# Designing a nanobody against a RelE/ParE family toxin

Target, a bacterial RelE/ParE family toxin from a type II toxin-antitoxin system: MYKIEYLPCALDDLKEIAGYIMDKLDNPIAAENLVKEIVEKVDLLSDFPYSAPCYMPIKSLTHEYRKLLVKNYFIFYKVNETEKTVTVARIIYARRNIGTLLENT

Starting nanobody (VHH): EVQLVESGGGVVQPGGSLRLSCAASGFTFSRHFMSWVRQAPGKGPEWVSSIFFRPTLPLYADSVKGRFTISRDNSKNTLYLQMNSLRPEDTALYYCAKEDYRRGGREYSSQGTLVTVSS

Structure prediction before any mutation:
């Protein structure tokens, strides 16, 4: 079973997504439900780390990203097989420019 | 004015437990993420745990998973950290923090509460 970790950028992404729903849409229940679904789907990666398809925007990267879809959000993560760790790098609204955001992490 | 006041720190032996509290005022507590952050002597700040708007969804640093439990009581404007199976590397000054959802938006308590784990 793989350990799940979130990079600081991914935690900030979660805070921005949930905070937007809370503050701009005044919907704390939807904010919490979205975060819960994201976390629960990511937790499944502890047993099935390779279940989402690869995403490889730059061939020179040392580790490939995988892209898990939850609602309207892509969860970008890497698998370290040696350490048995899944690292969530970013959580991005699916219609954004994903290549630029990943390069800036 | 945002105020965050921690309590519950102290000296314990390895394997011991402590429960930290953070009393909050000056903002709408239930509408903010809350976090615990610690700073060991001579080191930079390390994120420990966060809890979202309701008490149902905690997140933990890998180093504390299974040992620490974050919780909140929105009716008392209070954040908690239950720390079990304490290790010497958990020795640090512990701060609670109010999270702004924008990057870089975080307000810490002014003092923190010291946890020392030693034989």
């Amino acid at each position: 079973m793989y350990k799940i970790e979130y990079l600081p950028c991914a935690l900030d992404d979660l805070k921005e997504i949930a905070g937007y729903i809370m503050d701009k849409l005044d919907n704390p229940i939807a904010a919490e439900n979205l975060v819960k679904e994201i976390v629960e789907k990511v937790d499944l990666l502890s047993d099935f780390p390779y279940s989402a398809p690869c995403y490889m925007p730059i061939k020179s990267l040392t580790h490939e990203y995988r892209k898990l879809l939850v609602k309207n959000y892509f969860i970008f993560y890497k698998v370290n097989e040696t350490e048995k760790t899944v690292t969530v790098a970013r959580i991005i609204y699916a219609r954004r420019n994903i290549g630029t955001l990943l390069e800036n992490t | 004015e945002v105020q965050l006041v921690e309590s519950g720190g102290g000296v314990v032996q390895p394997g011991g437990s402590l429960r930290l509290s953070c009393a909050a005022s000056g903002f709408t507590f239930s509408r903010h993420f809350m976090s615990w952050v610690r700073q060991a002597p001579g080191k930079g700040p390390e994120w420990v745990s966060s809890i979202f708007f309701r008490p149902t969804l905690p997140l933990y640093a890998d180093s504390v998973k299974g040992r620490f439990t974050i919780s909140r009581d929105n009716s008392k404007n209070t954040l908690y950290l239950q720390m079990n199976s304490l290790r010497p590397e958990d020795t640090a000054l512990y701060y609670c923090a109010k999270e702004d959802y924008r990057r870089g938006g975080r307000e810490y308590s002014s003092q923190g509460t010291l946890v020392t784990v030693s034989s």

The site is mostly helical. The target presents nonpolar Leu11, Ala18, Met22 and Val35 among charged residues such as Lys15, Asp26 and Glu32. Residues are numbered sequentially along each chain, not by an antibody scheme.

All structures and effects on binding are computed rather than measured. Each variant is made from, and compared with, the incumbent: the best design so far. Mutations are always in the binder.

## 1. What do Glu99→Gln and Arg103→His do together?

Prediction: Computed binding goes down, so the starting design stays. Glu99 originally forms a salt bridge with target Lys15, and Arg103 pairs with target Asp12, Asp13 and Glu16. The variant cannot be placed reliably. Lost charge pairing is a plausible cause, but neither mutation can be singled out.

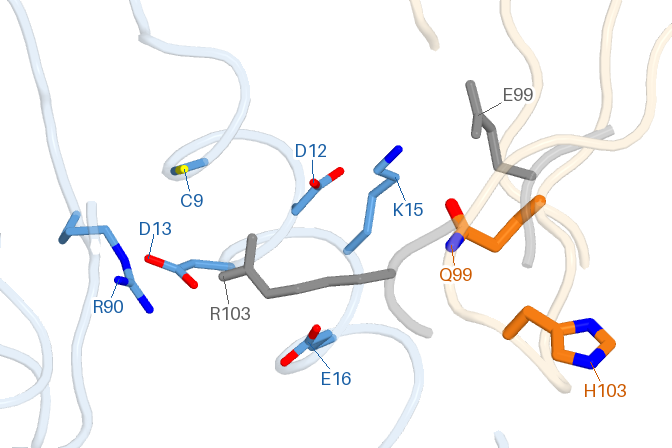
Glu99→Gln and Arg103→His laid onto the earlier pose, with old side chains gray, new ones orange and target residues, including Asp12, Lys15 and Glu16, blue. In every panel, a dashed line is a polar contact in that particular model; the discussion ignores those that don't recur across predictions.

## 2. How does Pro55→Gly fare?

Prediction: Predicted affinity rises, and Gly55 is carried forward. Proline makes no lasting contact, whereas the glycine backbone hydrogen-bonds to target Glu32. Glycine supplies the amide hydrogen that proline lacks and may let the loop settle. Binder Tyr101 also gains a hydrogen bond to target Asp23.

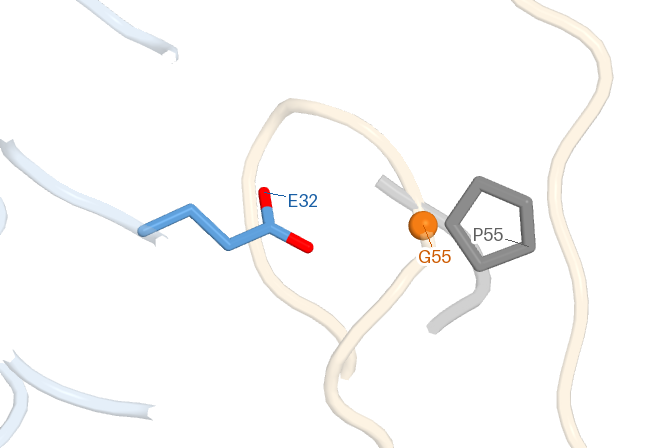
Pro55→Gly beside target Glu32.

## 3. What follows from Arg54→Gly with Leu57→Val?

Prediction: This variant is predicted to bind more tightly and becomes the incumbent. Gly54 gives up arginine's contacts with target Pro28, Ile29 and Asn33 but keeps the backbone hydrogen bond to Glu32. Val57, like leucine, rests against target Val35, Lys36 and Val39. Smaller residues may fit this loop better, though their separate contributions are unknown.

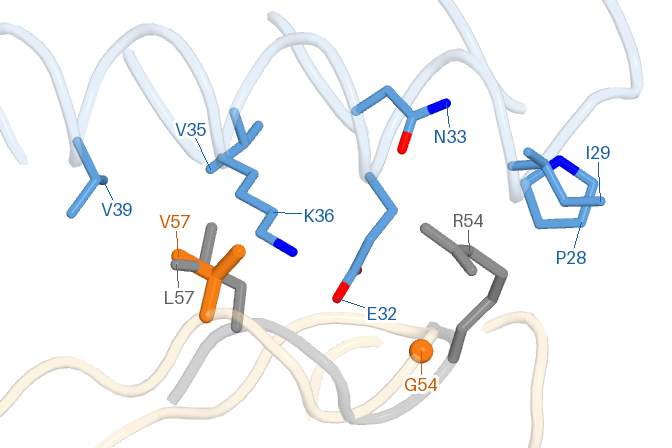
Arg54→Gly and Leu57→Val near target Ile29, Glu32, Val35 and Val39.

## 4. Does Arg102→Tyr change binding?

Prediction: Computed binding is about the same, and the incumbent stays. Arg102 has no stable partner, and tyrosine only grazes target Glu16 and Asp23, suggesting a peripheral position.

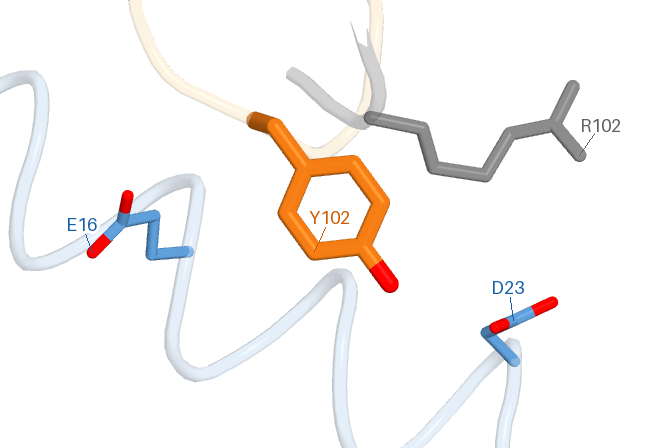
Arg102→Tyr near target Glu16 and Asp23, with the old binder laid onto the new pose.

## 5. What does Arg31→Trp do?

Prediction: Predicted affinity falls sharply, so Arg31 stays. Both side chains lie against target Met22, but only arginine forms a salt bridge with target Asp26. A neutral ring apparently cannot replace that charge pair.

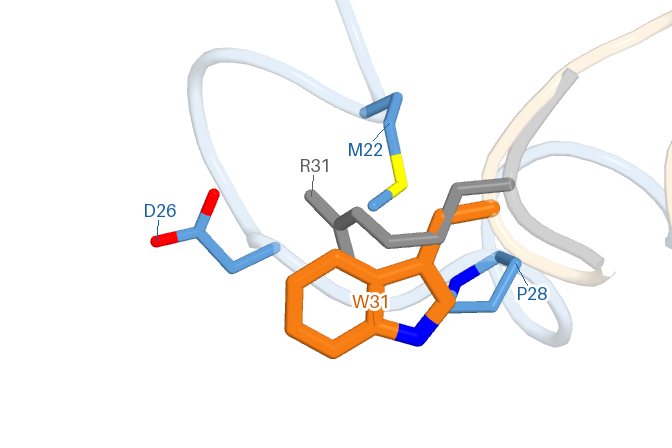
Arg31→Trp with target Met22, Asp26 and Pro28.

## 6. How do Arg31→Thr and Tyr101→Leu fare together?

Prediction: The pair is computed to be strongly unfavorable and is dropped. Thr31 still touches target Met22 but loses the Asp26 salt bridge. Leu101 meets target Lys15, giving up tyrosine's packing on Gly19 and hydrogen bond to Asp23. Either lost polar interaction could matter.

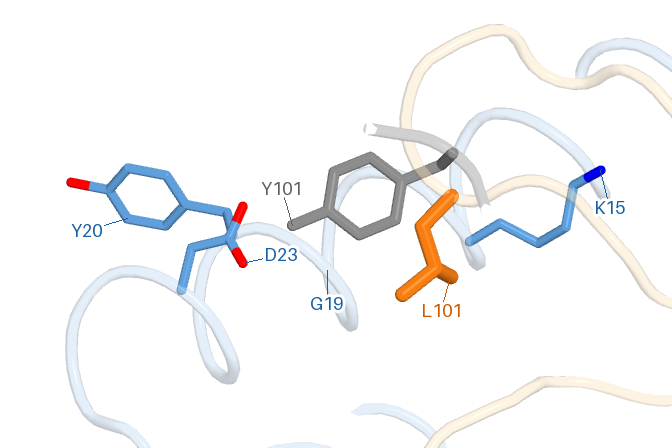
Tyr101→Leu with target Lys15, Gly19, Tyr20 and Asp23.

## 7. What happens with Val57→Lys?

Prediction: The variant is predicted to bind more weakly, and Val57 stays. Lysine keeps contact with target Lys36 and Val39 and reaches Glu40, but leaves Val35. A long, charged side chain probably suits this partly nonpolar patch less well.

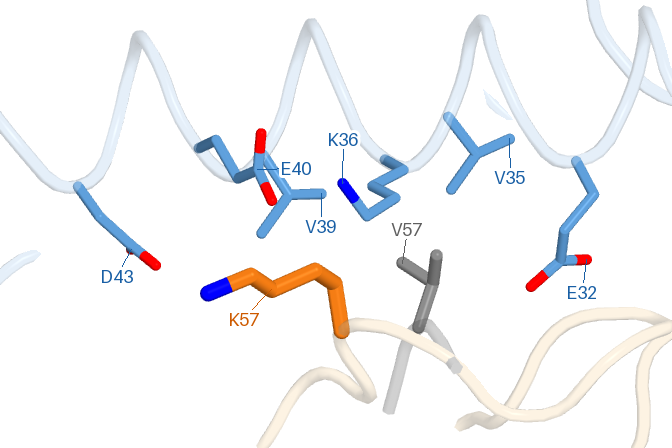
Val57→Lys near target Val35, Lys36, Val39 and Glu40.

## 8. What is the effect of Val57→His?

Prediction: Computed binding goes down, leaving the incumbent in place. Histidine hydrogen-bonds to target Glu40 but loses valine's contact with Val35, while binder Gly55 loses its backbone bond to target Glu32. The bulkier ring may unsettle the loop.

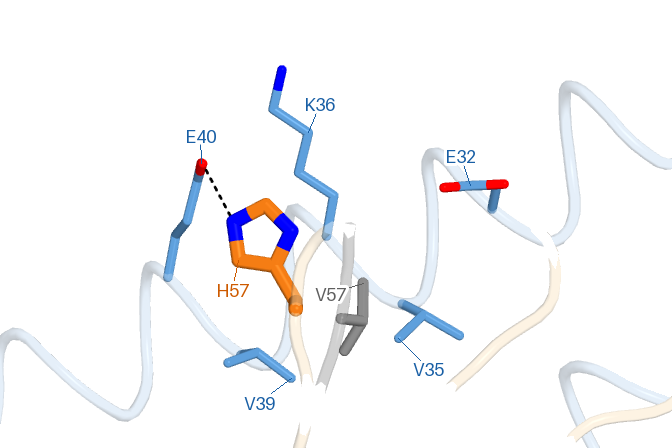
Val57→His near target Glu32, Val35 and Glu40.

## 9. How does Thr56→Arg fare?

Prediction: Predicted affinity is essentially unchanged, so Thr56 stays. Arginine keeps the backbone bond to target Glu32, replaces threonine's side-chain hydrogen bond to it with a salt bridge, and bonds to target Asn33. Binder Phe53 meanwhile loses its backbone bond to Glu32, so gains and losses may cancel.

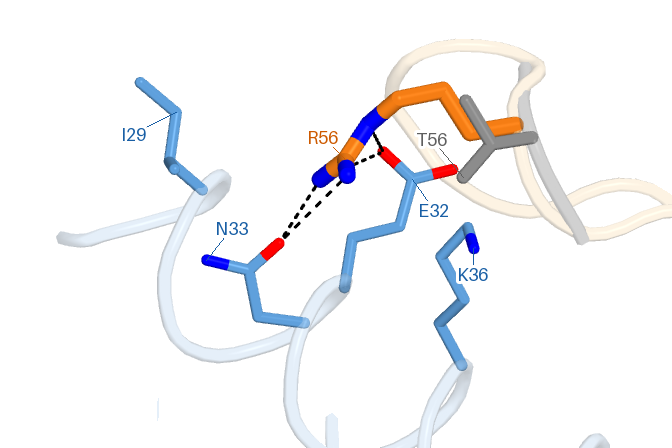
Thr56→Arg with target Ile29, Glu32, Asn33 and Lys36.

## 10. Does Arg31→Leu change binding?

Prediction: The mutation is predicted to impair binding and is not kept. Leucine retains contact with target Met22 and adds Pro28, yet cannot pair with Asp26. Tryptophan and threonine lose the same salt bridge, which suggests that charge matters here.

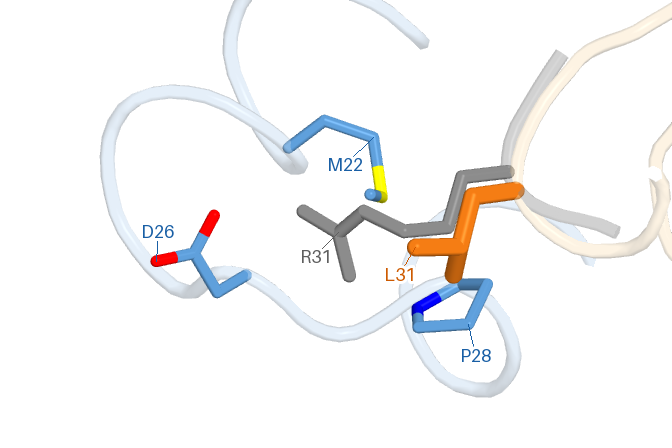
Arg31→Leu with target Met22, Asp26 and Pro28.

## 11. What does Arg103→Gly do?

Prediction: Computed binding goes up, and Gly103 joins the incumbent. Arg103 no longer holds its starting salt bridges steadily, and glycine has no persistent contact either, so the benefit is probably indirect. Binder Ser50 gains a hydrogen bond to target Lys15, and binder Phe52 and Phe53 reach target Glu32 and Pro28, respectively. Some contacts lapse, including binder Val57's with target Val35.

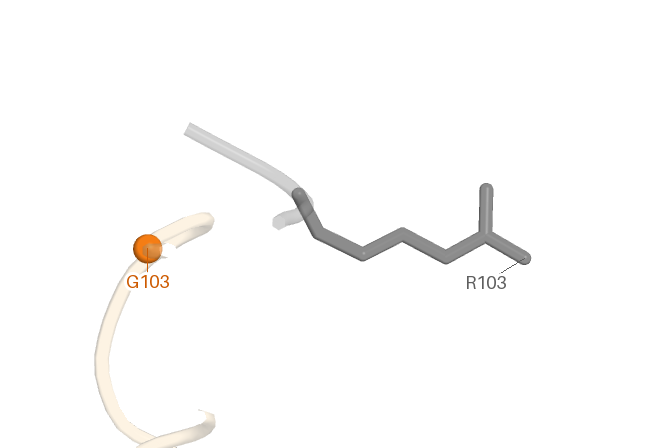
Arg103→Gly, with the old binder laid onto the new pose and no target residue close enough to draw.

## 12. What happens with Tyr101→Trp?

Prediction: Predicted affinity falls, and Tyr101 stays. In this incumbent, tyrosine lies over target Gly19 and Met22. Tryptophan leaves Met22, spreads onto target Glu16 and Tyr20, and hydrogen-bonds to Asp23. Binder Ser50 loses its bond to target Lys15, so the larger ring may disturb the fit nearby.

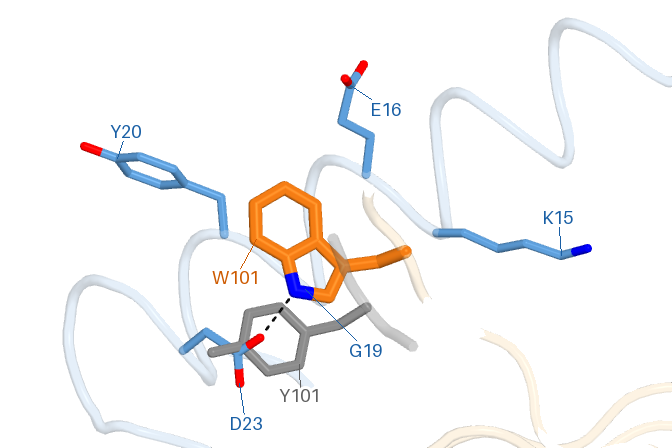
Tyr101→Trp near target Glu16, Gly19, Tyr20 and Asp23, with the old binder laid onto the new pose.

## 13. How does Tyr101→Phe compare?

Prediction: The variant is predicted to bind more weakly and is set aside. Phenylalanine covers target Gly19 and Met22 just as tyrosine does, so local packing does not explain the result. Binder Ser50 again loses its bond to target Lys15, hinting at an indirect role for tyrosine's hydroxyl.

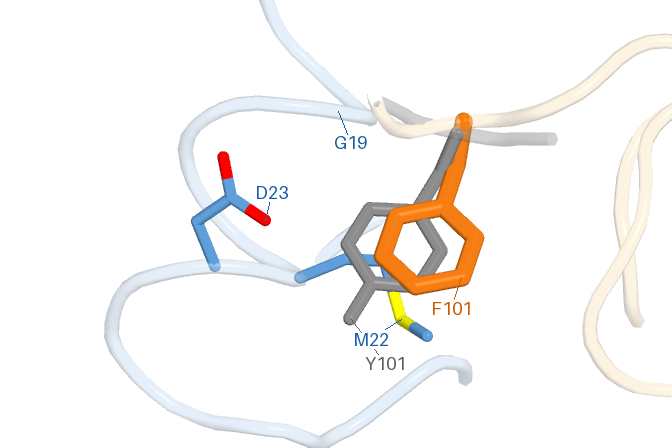
Tyr101→Phe with target Gly19, Met22 and Asp23.

## 14. What does Tyr101→Leu do alone?

Prediction: It is computed to be unfavorable, and tyrosine remains. Leucine keeps target Gly19 but trades Met22 for Lys15 and Ala18. Binder Phe33 loses target Ala18, and binder Ser50 loses its Lys15 bond. A branched side chain seems a poor substitute for the flat phenol ring.

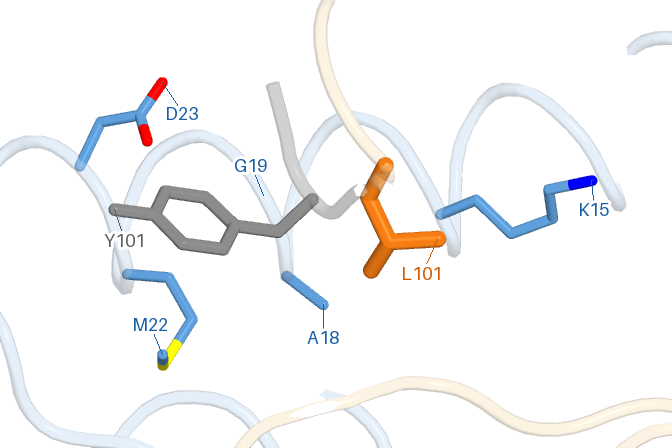
Tyr101→Leu with target Lys15, Ala18, Gly19 and Met22.

## 15. What follows from Asp100→Ile with Arg102→Tyr?

Prediction: Computed binding goes down steeply, and neither mutation is kept. The original residues have little contact with the target. Ile100 only brushes target Lys15, while Tyr102 meets target Glu16 and hydrogen-bonds to the backbone of Gly19 and Tyr20. Binder Ser50 and Phe52 both lose hold of Lys15. Arg102→Tyr alone is neutral in an earlier incumbent, which casts suspicion on Ile100 or the combination without settling the cause.

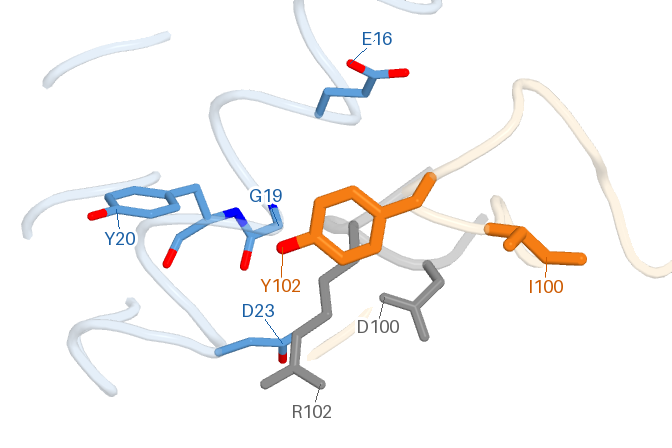
Asp100→Ile and Arg102→Tyr near target Glu16, Gly19 and Tyr20, with the old binder laid onto the new pose.

## 16. What is the effect of Phe52→Leu?

Prediction: Leucine is predicted to impair binding, so Phe52 stays. The ring spans target Leu14, Lys15, Ala18, Glu32 and Val35, whereas leucine reaches only Glu32 and Val35. It appears too small to bridge both helical stretches.

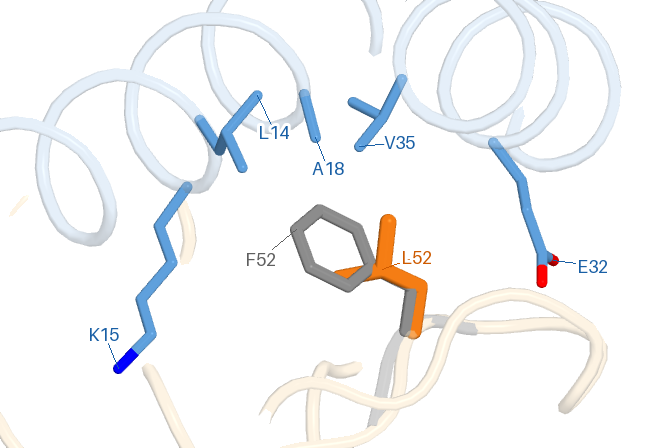
Phe52→Leu with target Leu14, Lys15, Ala18, Glu32 and Val35.

## 17. How do Ser35→Glu and Val57→Trp fare together?

Prediction: Predicted affinity falls a long way, and the incumbent stands. Before mutation, binder Ser35 skims target Lys15, and Val57 sits against target Glu32 and Lys36, with a backbone bond to Glu32. The variant has no dependable modelled arrangement. A buried charge or crowding by tryptophan could be responsible.

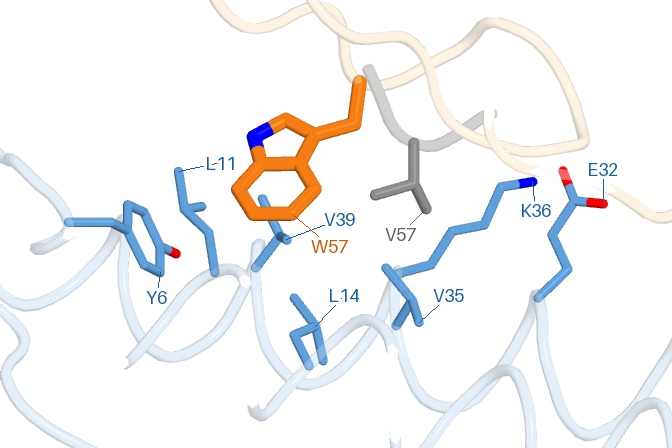
Val57→Trp near target Leu11, Leu14, Glu32 and Val35.

## 18. What happens with Val57→Leu?

Prediction: The variant is predicted to bind much more weakly, so valine stays. Valine contacts target Glu32 and Lys36, but the leucine complex is too uncertain for comparison. Because leucine packs here in the starting design, the intervening mutations may have left less room for it.

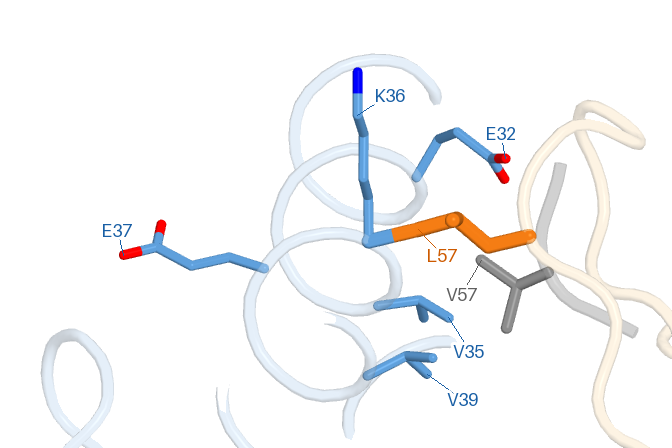
Val57→Leu near target Glu32, Val35, Lys36 and Val39.

## 19. Does Ser30→Ala change binding?

Prediction: Computed binding holds about level, and Ser30 stays. Either residue makes only glancing contact with target Pro28, so the hydroxyl probably contributes little.

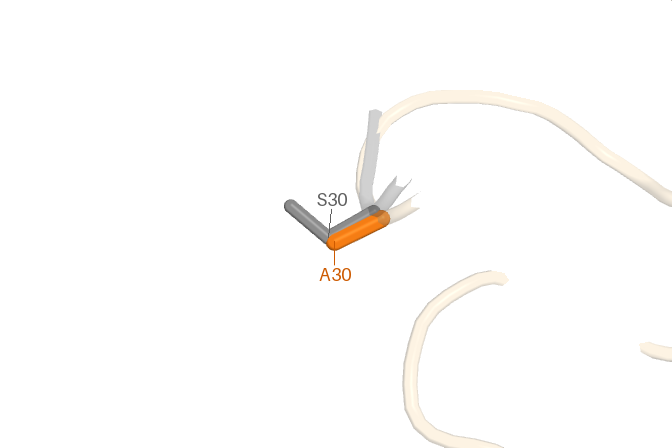
Ser30→Ala, with no target residue close enough to draw.

## The resulting design

The best design carries Arg54→Gly, Pro55→Gly, Leu57→Val and Arg103→Gly. It is predicted to bind far more tightly than the start, with moderate confidence in the modelled interface.

Final sequence: EVQLVESGGGVVQPGGSLRLSCAASGFTFSRHFMSWVRQAPGKGPEWVSSIFFGGTVPLYADSVKGRFTISRDNSKNTLYLQMNSLRPEDTALYYCAKEDYRGGGREYSSQGTLVTVSS

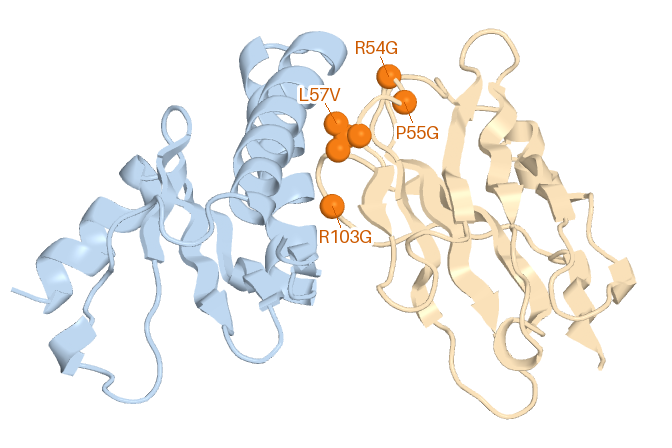
The final complex, with the target pale blue, the binder pale orange and side chains that differ from the start as orange spheres.

## What this target wants from a binder

The predictions favor aromatic rings across the target's helices. Binder Phe52 bridges target Leu14 and Val35, and binder Tyr101, preferred over tryptophan, phenylalanine and leucine, covers target Gly19 and Met22. Binder Phe33, Trp47 and Phe53 add packing, though no variant tests them.

Around target Glu32, they favor a compact binder loop that offers backbone hydrogen bonds: glycines at 54 and 55, threonine or arginine at 56, and small, nonpolar valine at 57. They also favor binder Arg31 opposite target Asp26, and glycine at binder position 103, away from direct contact. Binder Glu99 and Ser50 provide polar partners for target Lys15, although neither is tested alone.

The predictions argue against neutral residues at binder position 31, side chains larger than valine at 57 in this loop, shrinking Phe52, and changes that disturb the contacts around target Lys15.